# Fitting a nanobody to a tetratricopeptide repeat protein

How does a binder grip a surface where oily side chains sit beside acids and exposed backbone? It has to cover the oily parts while offering partners to the polar groups it takes away from water. Our target, a tetratricopeptide repeat group 5 domain-containing protein from Cytobacillus, poses this problem across several helices and their connecting loops.

Target sequence: MQDEIMEALRLRKQGEWLLSNQLFLKMLESFPDDANLLYQSAWSYDLLGEERKAVPLYEKAIQKGLKEDLEGAYIGLGSTLRTLGEYEKSKAVLEEGFHQFPHNGALVTFLAMTLYNLGEHELAMNHLLRLLANTSRDESITAYQEAIHFYREQLNKTWE

Starting nanobody: EVQLVESGGGVVQPGGSLRLSCAASGFTVSEVLMYWYRQAAGIERELIARISVSGTTNYVDSVKGRFTISRDNSENTMYLQMNSLRAEDTGLYYCAKGSFSPHPDVEFIWGQGTLVTVSS

Predicted complex (target, then binder):
């Protein structure tokens, strides 16, 4: 089993995405509830552009208690759902991921994209401006860090 | 060695048609996610079309109904049929193997490009 996983990952790294997918699916026949195999199979379908096939595998991987790279599974499922236009489902997944991993900048970035698609533009900007102010190494941005935090929560407010 | 070689570009009048080819070596076109991109002078490369392993196609709005992506597995070649060409379609056209997968470390492999010029 472990040797087959390593071979499938080697094939993925080498760009043999269909062969990698086929190995993961074969392993999944023997271990249909293995959370990591479910996750790796979902990832392999994303690489093939088979987003509709990836979604249920991501969902089952999380349901079965995926531990390693759980952050990646939330990002993968959320982004894949967004690609399919399933914006409300994508938001729900990415919010759950953000609740568990609030410091993951990639998670909140994909959440903001989905919020944009749903027309929740103020909240999307709030998330992105918070991330920018907190993580930028650009001194011209960090010089305005306090102002960015002040305005990100009240972008539509006018001050007289 | 993984390579992509585009061909079929040229000069065509507005309203005309061209068929671009993307010959692949080192991998099988039907076994990976493939794309067409274009780049006009002074602009960043833009995605135009995608074909998945299952053959599902997707297009950006500006080319929908005018461009058709396809592939021929016996020749290991992907195609872009471009109809009703307009001046704004002028640019360098690239094929690519890659993925927008939200997972890190995905490598895109690009061809060298073939030039399409739409002018009267």
């Amino acid at each position: 089993m472990q040797d087959e996983i390593m071979e499938a990952l080697r094939l993925r790294k080498q760009g043999e995405w269909l062969l990698s997918n086929q190995l993961f699916l074969k392993m999944l026949e023997s271990f249909p509830d293995d959370a990591n195999l479910l996750y790796q199979s979902a990832w392999s379908y994303d690489l093939l552009g088979e987003e509709r096939k990836a979604v249920p595998l991501y969902e089952k991987a999380i349901q079965k208690g995926l531990k390693e790279d759980l952050e990646g599974a939330y990002i993968g499922l959320g982004s894949t759902l967004r690609t399919l236009g399933e914006y409300e489902k994508s938001k729900a997944v990415l919010e759950e991921g953000f609740h568990q991993f609030p410091h993951n900048g990639a998670l909140v970035t994909f959440l903001a994209m989905t919020l944009y698609n749903l027309g929740e533009h103020e909240l999307a900007m709030n998330h992105l401006l918070r991330l920018l102010a907190n993580t930028s190494r650009d001194e011209s941005i960090t010089a305005y860090q306090e102002a960015i935090h002040f305005y990100r929560e009240q972008l539509n407010k006018t001050w007289e | 060695e993984v390579q992509l070689v585009e061909s079929g570009g040229g000069v065509v009048q507005p309203g005309g048609s061209l068929r671009l080819s993307c010959a692949a070596s080192g991998f099988t076109v039907s076994e990976v996610l493939m794309y067409w991109y274009r780049q006009a002078a002074g602009i960043e490369r833009e995605l135009i079309a995608r074909i998945s392993v299952s053959g599902t196609t997707n297009y950006v709005d500006s080319v929908k109904g005018r461009f058709t992506i396809s592939r021929d597995n016996s020749e290991n070649t992907m195609y872009l049929q471009m109809n009703s060409l307009r001046a704004e379609d002028t640019g360098l056209y690239y094929c690519a193997k890659g993925s927008f997968s939200p997972h890190p470390d995905v490598e895109f492999i690009w061809g060298q490009g073939t030039l399409v010029t739409v002018s009267s």

All structures and binding effects here are computed rather than measured. Numbering is sequential along each chain and follows no antibody scheme. Each step changes the baseline, the best design so far.

## The acidic loop and nearby helices

At the start, the binder's CDR2 loop meets target L48, G49, E50 and E51. CDR1 reaches target W17 and L18, while CDR3 lies against helices bearing target W43, Y58 and S79.

Step 1. How would you describe the impact of S54K, in CDR2, on binding?

Result: Negative, most likely. Binder S54 hydrogen-bonds to target E50 through both backbone and side chain, whereas lysine hardly reaches it. Binder R50 also loses its bonds to target G49 and E51. An opposite charge seems a poor substitute for a short, well-placed hydroxyl, and serine stays.

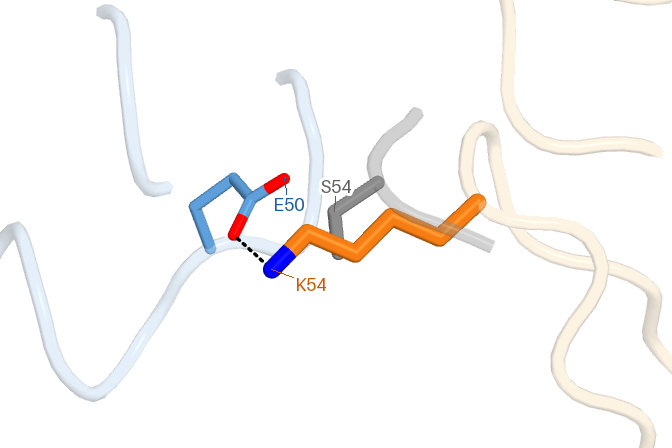
S54K beside target E50, with the old side chain gray, the new one orange and the target blue. Only one of the repeated predictions is pictured each time, with dashes for its possible hydrogen bonds; only those that persist from model to model count as bonds in the text.

Step 2. Is the interaction likely to be reinforced by L33T/H103Y, in CDR1 and CDR3?

Result: No, likely undermined. Threonine trades leucine's packing against target L48 and G49 for hydrogen bonds to their backbone. Tyrosine keeps contact with target W43 and Y58 and adds a bond to D46. The extra bonds may not repay the cost of burying polar groups, though neither change is tested alone. Both are dropped.

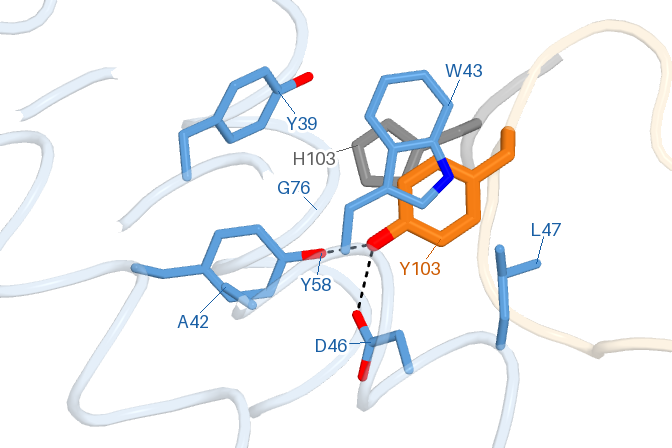
H103Y among target W43, D46 and Y58.

Step 3. Suppose you are deciding whether to order the S52N variant. Does it bind better or worse than the baseline?

Result: Better; predicted binding improves. Serine's hydrogen bond to target E50 gives way to one from asparagine to the backbone of target G49, with packing there preserved. The longer amide plausibly suits this exposed backbone. S52N joins the baseline.

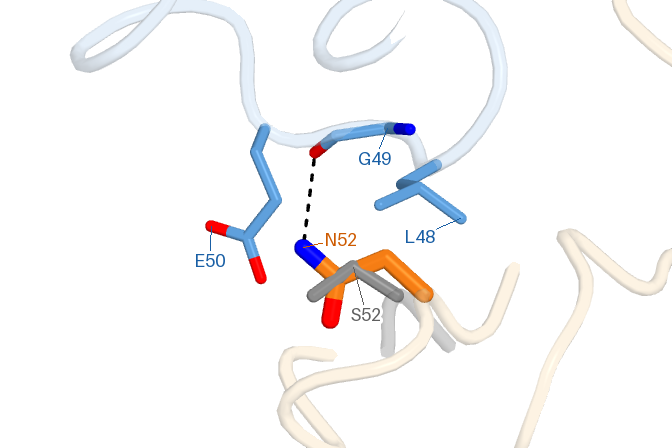
S52N beside target L48, G49 and E50.

Step 4. How does V32W/S54R/H103M look for binding?

Result: Very poor; modelled binding deteriorates sharply. Tryptophan adds contact with target G15. Arginine replaces serine's hydrogen bonds with a salt bridge to target E50, but approaches the positive target K53. Methionine cannot keep histidine's bond to target Y58, and binder V53 loses its backbone bond to target L48. Any of these could contribute, and the set is discarded.

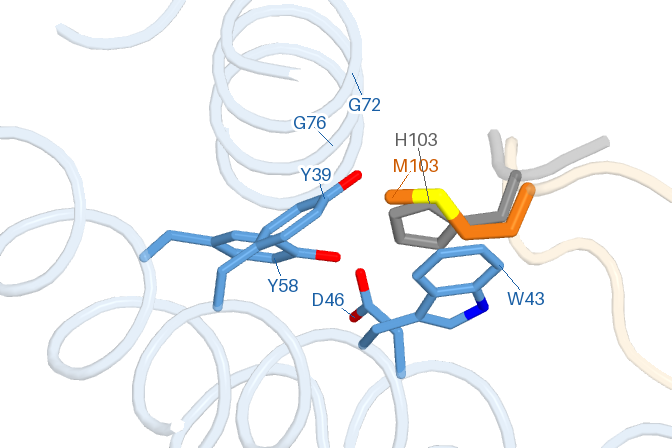
H103M among target Y39, W43 and Y58.

Step 5. What impact would you expect from L33V/N52D/S54L?

Result: Strongly negative, most likely. The binder cannot be placed reliably, so its new contacts are unknown. Chemistry suggests two hazards: aspartate brings negative charge toward an acidic loop, and leucine lacks the hydroxyl that bonded to target E50. The baseline holds.

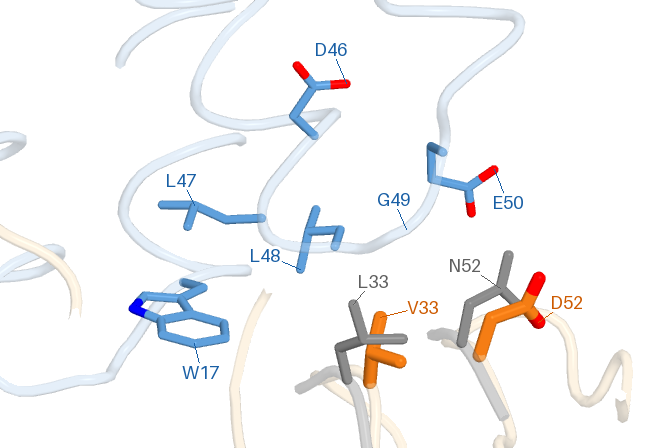
L33V and N52D with target L48, G49 and E50.

## The edge around target W17 and L18

Step 6. Is E31N/L33K/G98A likely to reinforce the interaction?

Result: No, likely badly undermined. Again, no trustworthy arrangement emerges. In the baseline, binder E31 rests on target L18, binder L33 covers target L48 and G49, and binder G98 grazes target W17. Putting a charge in leucine's packing site is one possible culprit. None of the changes is kept.

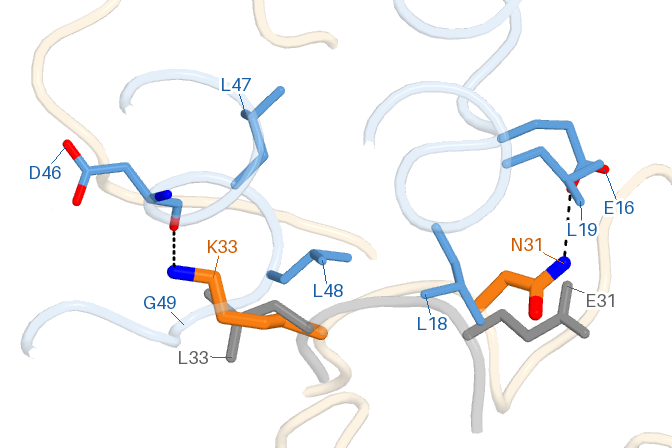
L33K and E31N with target E16, L18, L48 and G49.

Step 7. Would an E31T/N52T/F100R variant bind better or worse than the baseline?

Result: Worse; predicted binding drops. Binder T31 gains a backbone bond to target L18, and arginine forms a salt bridge with target E51 where phenylalanine had no lasting contact. However, binder positions 52, 53 and 54 lose hydrogen bonds to target G49, L48 and E50, respectively. Those losses appear to outweigh the gains, and the baseline stays.

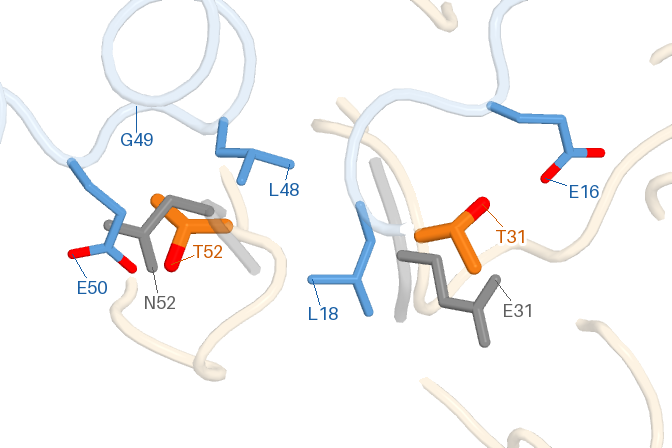
E31T and N52T with target L18, L48 and G49.

Step 8. How does E31M/V53L look for binding?

Result: Very poor; computed binding falls steeply. Methionine still touches target L18 and removes a negative charge near target E16. Leucine touches target L18 and L48 but lacks valine's backbone bond to L48. That bond may matter, although the contacts do not fully explain so large a fall. The pair is dropped.

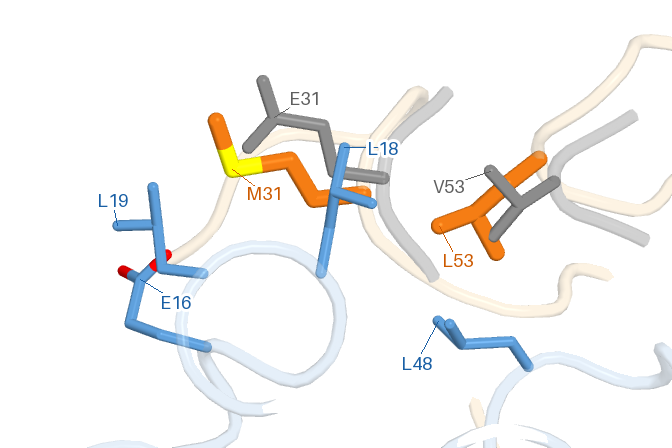
E31M and V53L near target E16, L18 and L48.

## The helical face and its borders

Step 9. How would you describe the impact of S101N, in CDR3?

Result: Negligible, most likely. Either side chain rests against target D46. Elsewhere, binder K97 gains contact with target W17 while binder S99 loses it, and binder L33 leaves target L48. The baseline is unchanged.

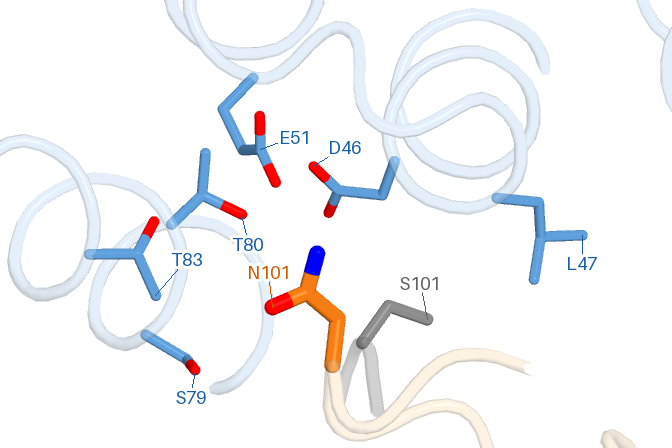
S101N near target D46 and L47.

Step 10. Is the interaction likely to be reinforced by P102G/V106I?

Result: Yes, likely reinforced. Glycine only brushes target I75, S79 and F110, where proline had packed. Isoleucine lies against target L47, whereas valine met target W17. A more flexible backbone may let CDR3 settle, or the larger hydrophobic side chain may fit better. Both changes enter the baseline, with the credit unresolved.

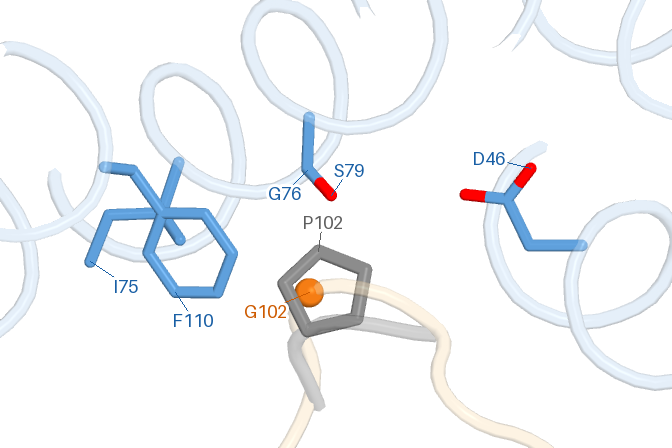
P102G facing target I75, G76, S79 and F110.

Step 11. If you ordered the S99G variant, would it bind better or worse?

Result: Neither; it is predicted to be about the same. Serine's packing against target W17 and L47 shrinks to a glancing contact with W17, suggesting that this side chain contributes little. The baseline keeps serine.

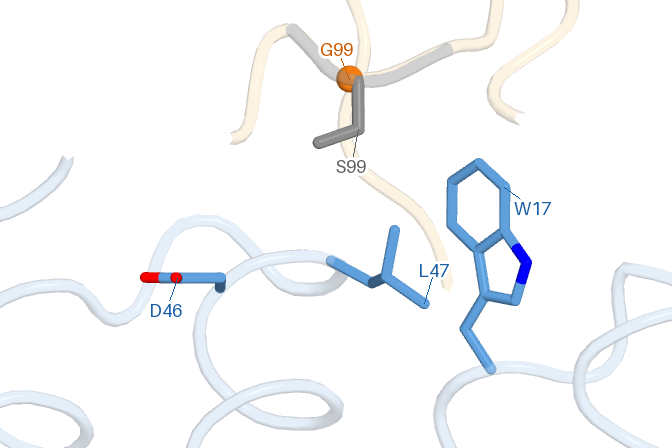
S99G beside target W17 and L47.

Step 12. How does E31N alone look for binding?

Result: Unremarkable, with predicted binding unchanged. Asparagine preserves the packing against target L18 and adds a backbone bond to it. Binder H103 gains a bond to target D46 but leaves target Y39. More hydrogen bonds need not mean a better design, and the change is set aside.

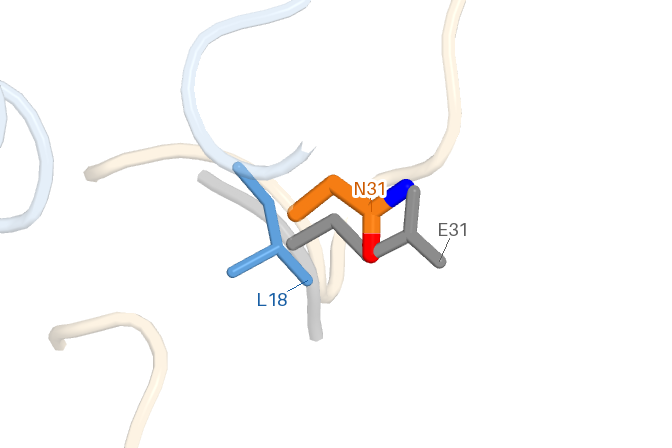
E31N beside target L18.

Step 13. What impact would N52Q/V53L/S101G have?

Result: Strongly negative, most likely. No dependable pose is found, so any explanation is tentative. Lengthening both CDR2 side chains could disturb the bonds to the backbone of target L48 and G49, while glycine removes a side chain that met target D46. The baseline stands.

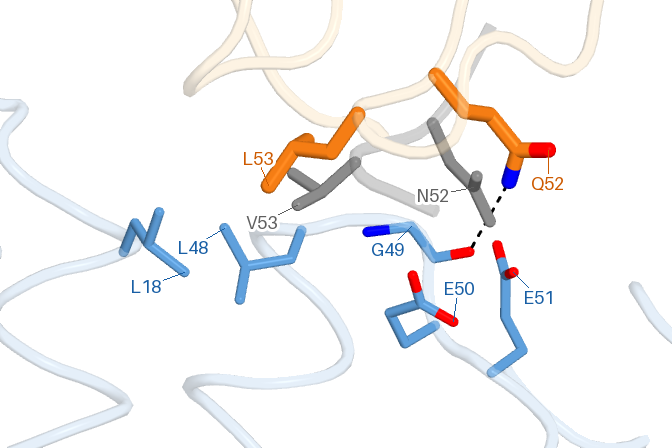
V53L and N52Q with target L18, L48 and G49.

Step 14. Is G102S/I106L likely to reinforce the interaction?

Result: No, likely undermined. Serine makes fuller contact than glycine with target I75 and F110, leucine stays on target L47, and binder H103 loses target Y39. Glycine's flexibility or isoleucine's shape may be worth more than the added packing. Neither change is kept.

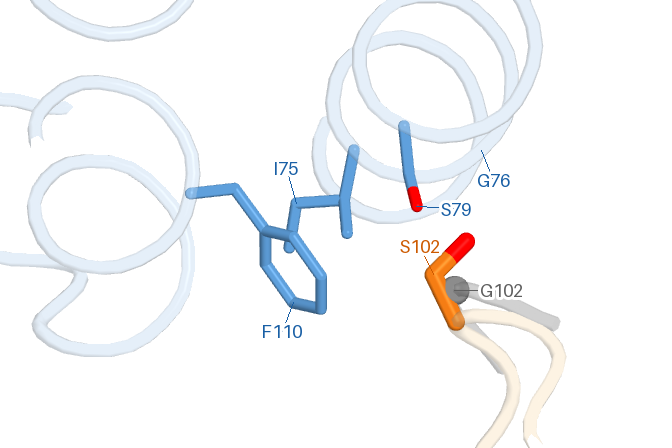
G102S facing target I75, S79 and F110.

Step 15. You are considering E31N/F100H/S101N. Does it bind better or worse than the baseline?

Result: Better; modelled binding improves. Binder N31 stays on target L18, and H100 skims target E51 and T83, where phenylalanine had no stable partner. Binder N101 adds a hydrogen bond to the backbone of target D46. Nearby, binder G102 bonds through its backbone to target S79, and binder H103 bonds to target W43 and D46 while giving up packing on Y39 and Y58.

E31N and S101N each looked neutral alone, the latter on an earlier baseline, so the gain may reflect F100H or cooperation within the loop. All three are carried forward.

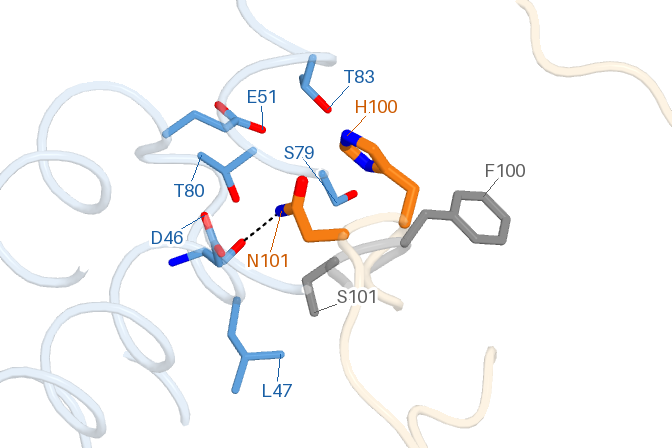
S101N and F100H near target D46, E51, S79 and T83.

Step 16. How does R50H, in CDR2, look for binding?

Result: Very poor; predicted binding deteriorates greatly. Arginine bonds to the backbone of target G49 and forms a salt bridge with target E51. Histidine, shorter and mostly neutral, holds no lasting contact. Binder H100 picks up a bond to target E51, apparently too little to compensate. Arginine stays.

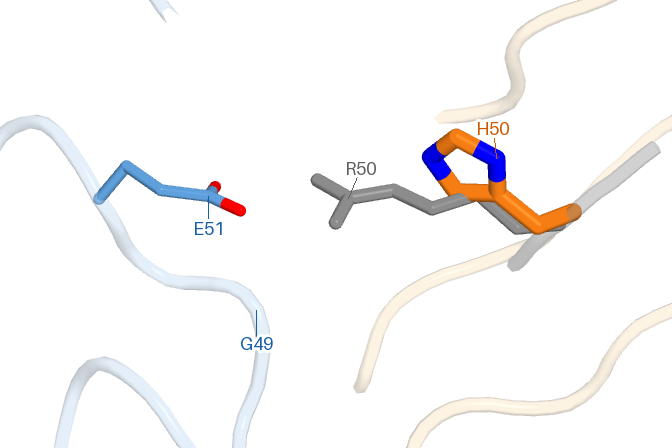
R50H beside target G49 and E51.

## The whole interface

The best design comes from step 15 and carries E31N/S52N/F100H/S101N/P102G/V106I. It is predicted to bind far better than the starting nanobody, with a confidently modelled interface.

Final sequence: EVQLVESGGGVVQPGGSLRLSCAASGFTVSNVLMYWYRQAAGIERELIARINVSGTTNYVDSVKGRFTISRDNSENTMYLQMNSLRAEDTGLYYCAKGSHNGHPDIEFIWGQGTLVTVSS

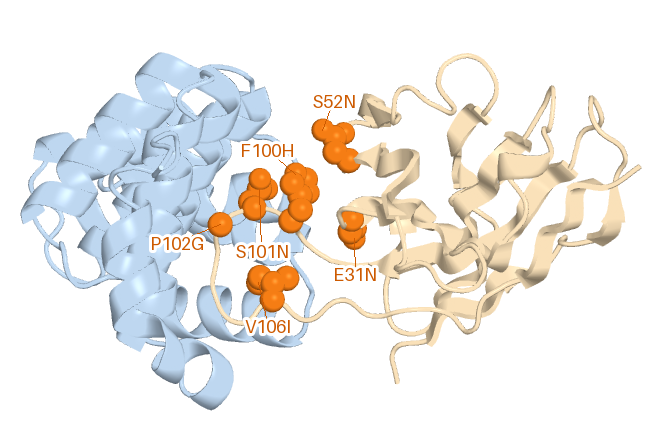
The final complex, with the target pale blue, the binder pale orange and side chains that differ from the start as orange spheres.

In CDR2, the predictions favor a precise fit to the acidic loop: arginine at 50 for target G49 and E51, asparagine at 52 for the G49 backbone, compact valine at 53 against target L48, and serine at 54 for target E50. In CDR1, they favor keeping hydrophobic V32 and L33, although neither is changed alone.

In CDR3, they favor glycine at 102 paired with isoleucine at 106, which covers target L47. Binder H100, N101 and H103 complete the preferred loop, with the latter two bonding to target D46, and H103 also to target W43 and Y58. Binder positions 31 and 99 appear more forgiving.

The predictions argue against shortening binder R50, putting long side chains at 54, or buying new contacts at the cost of CDR2's hydrogen bonds to the target backbone.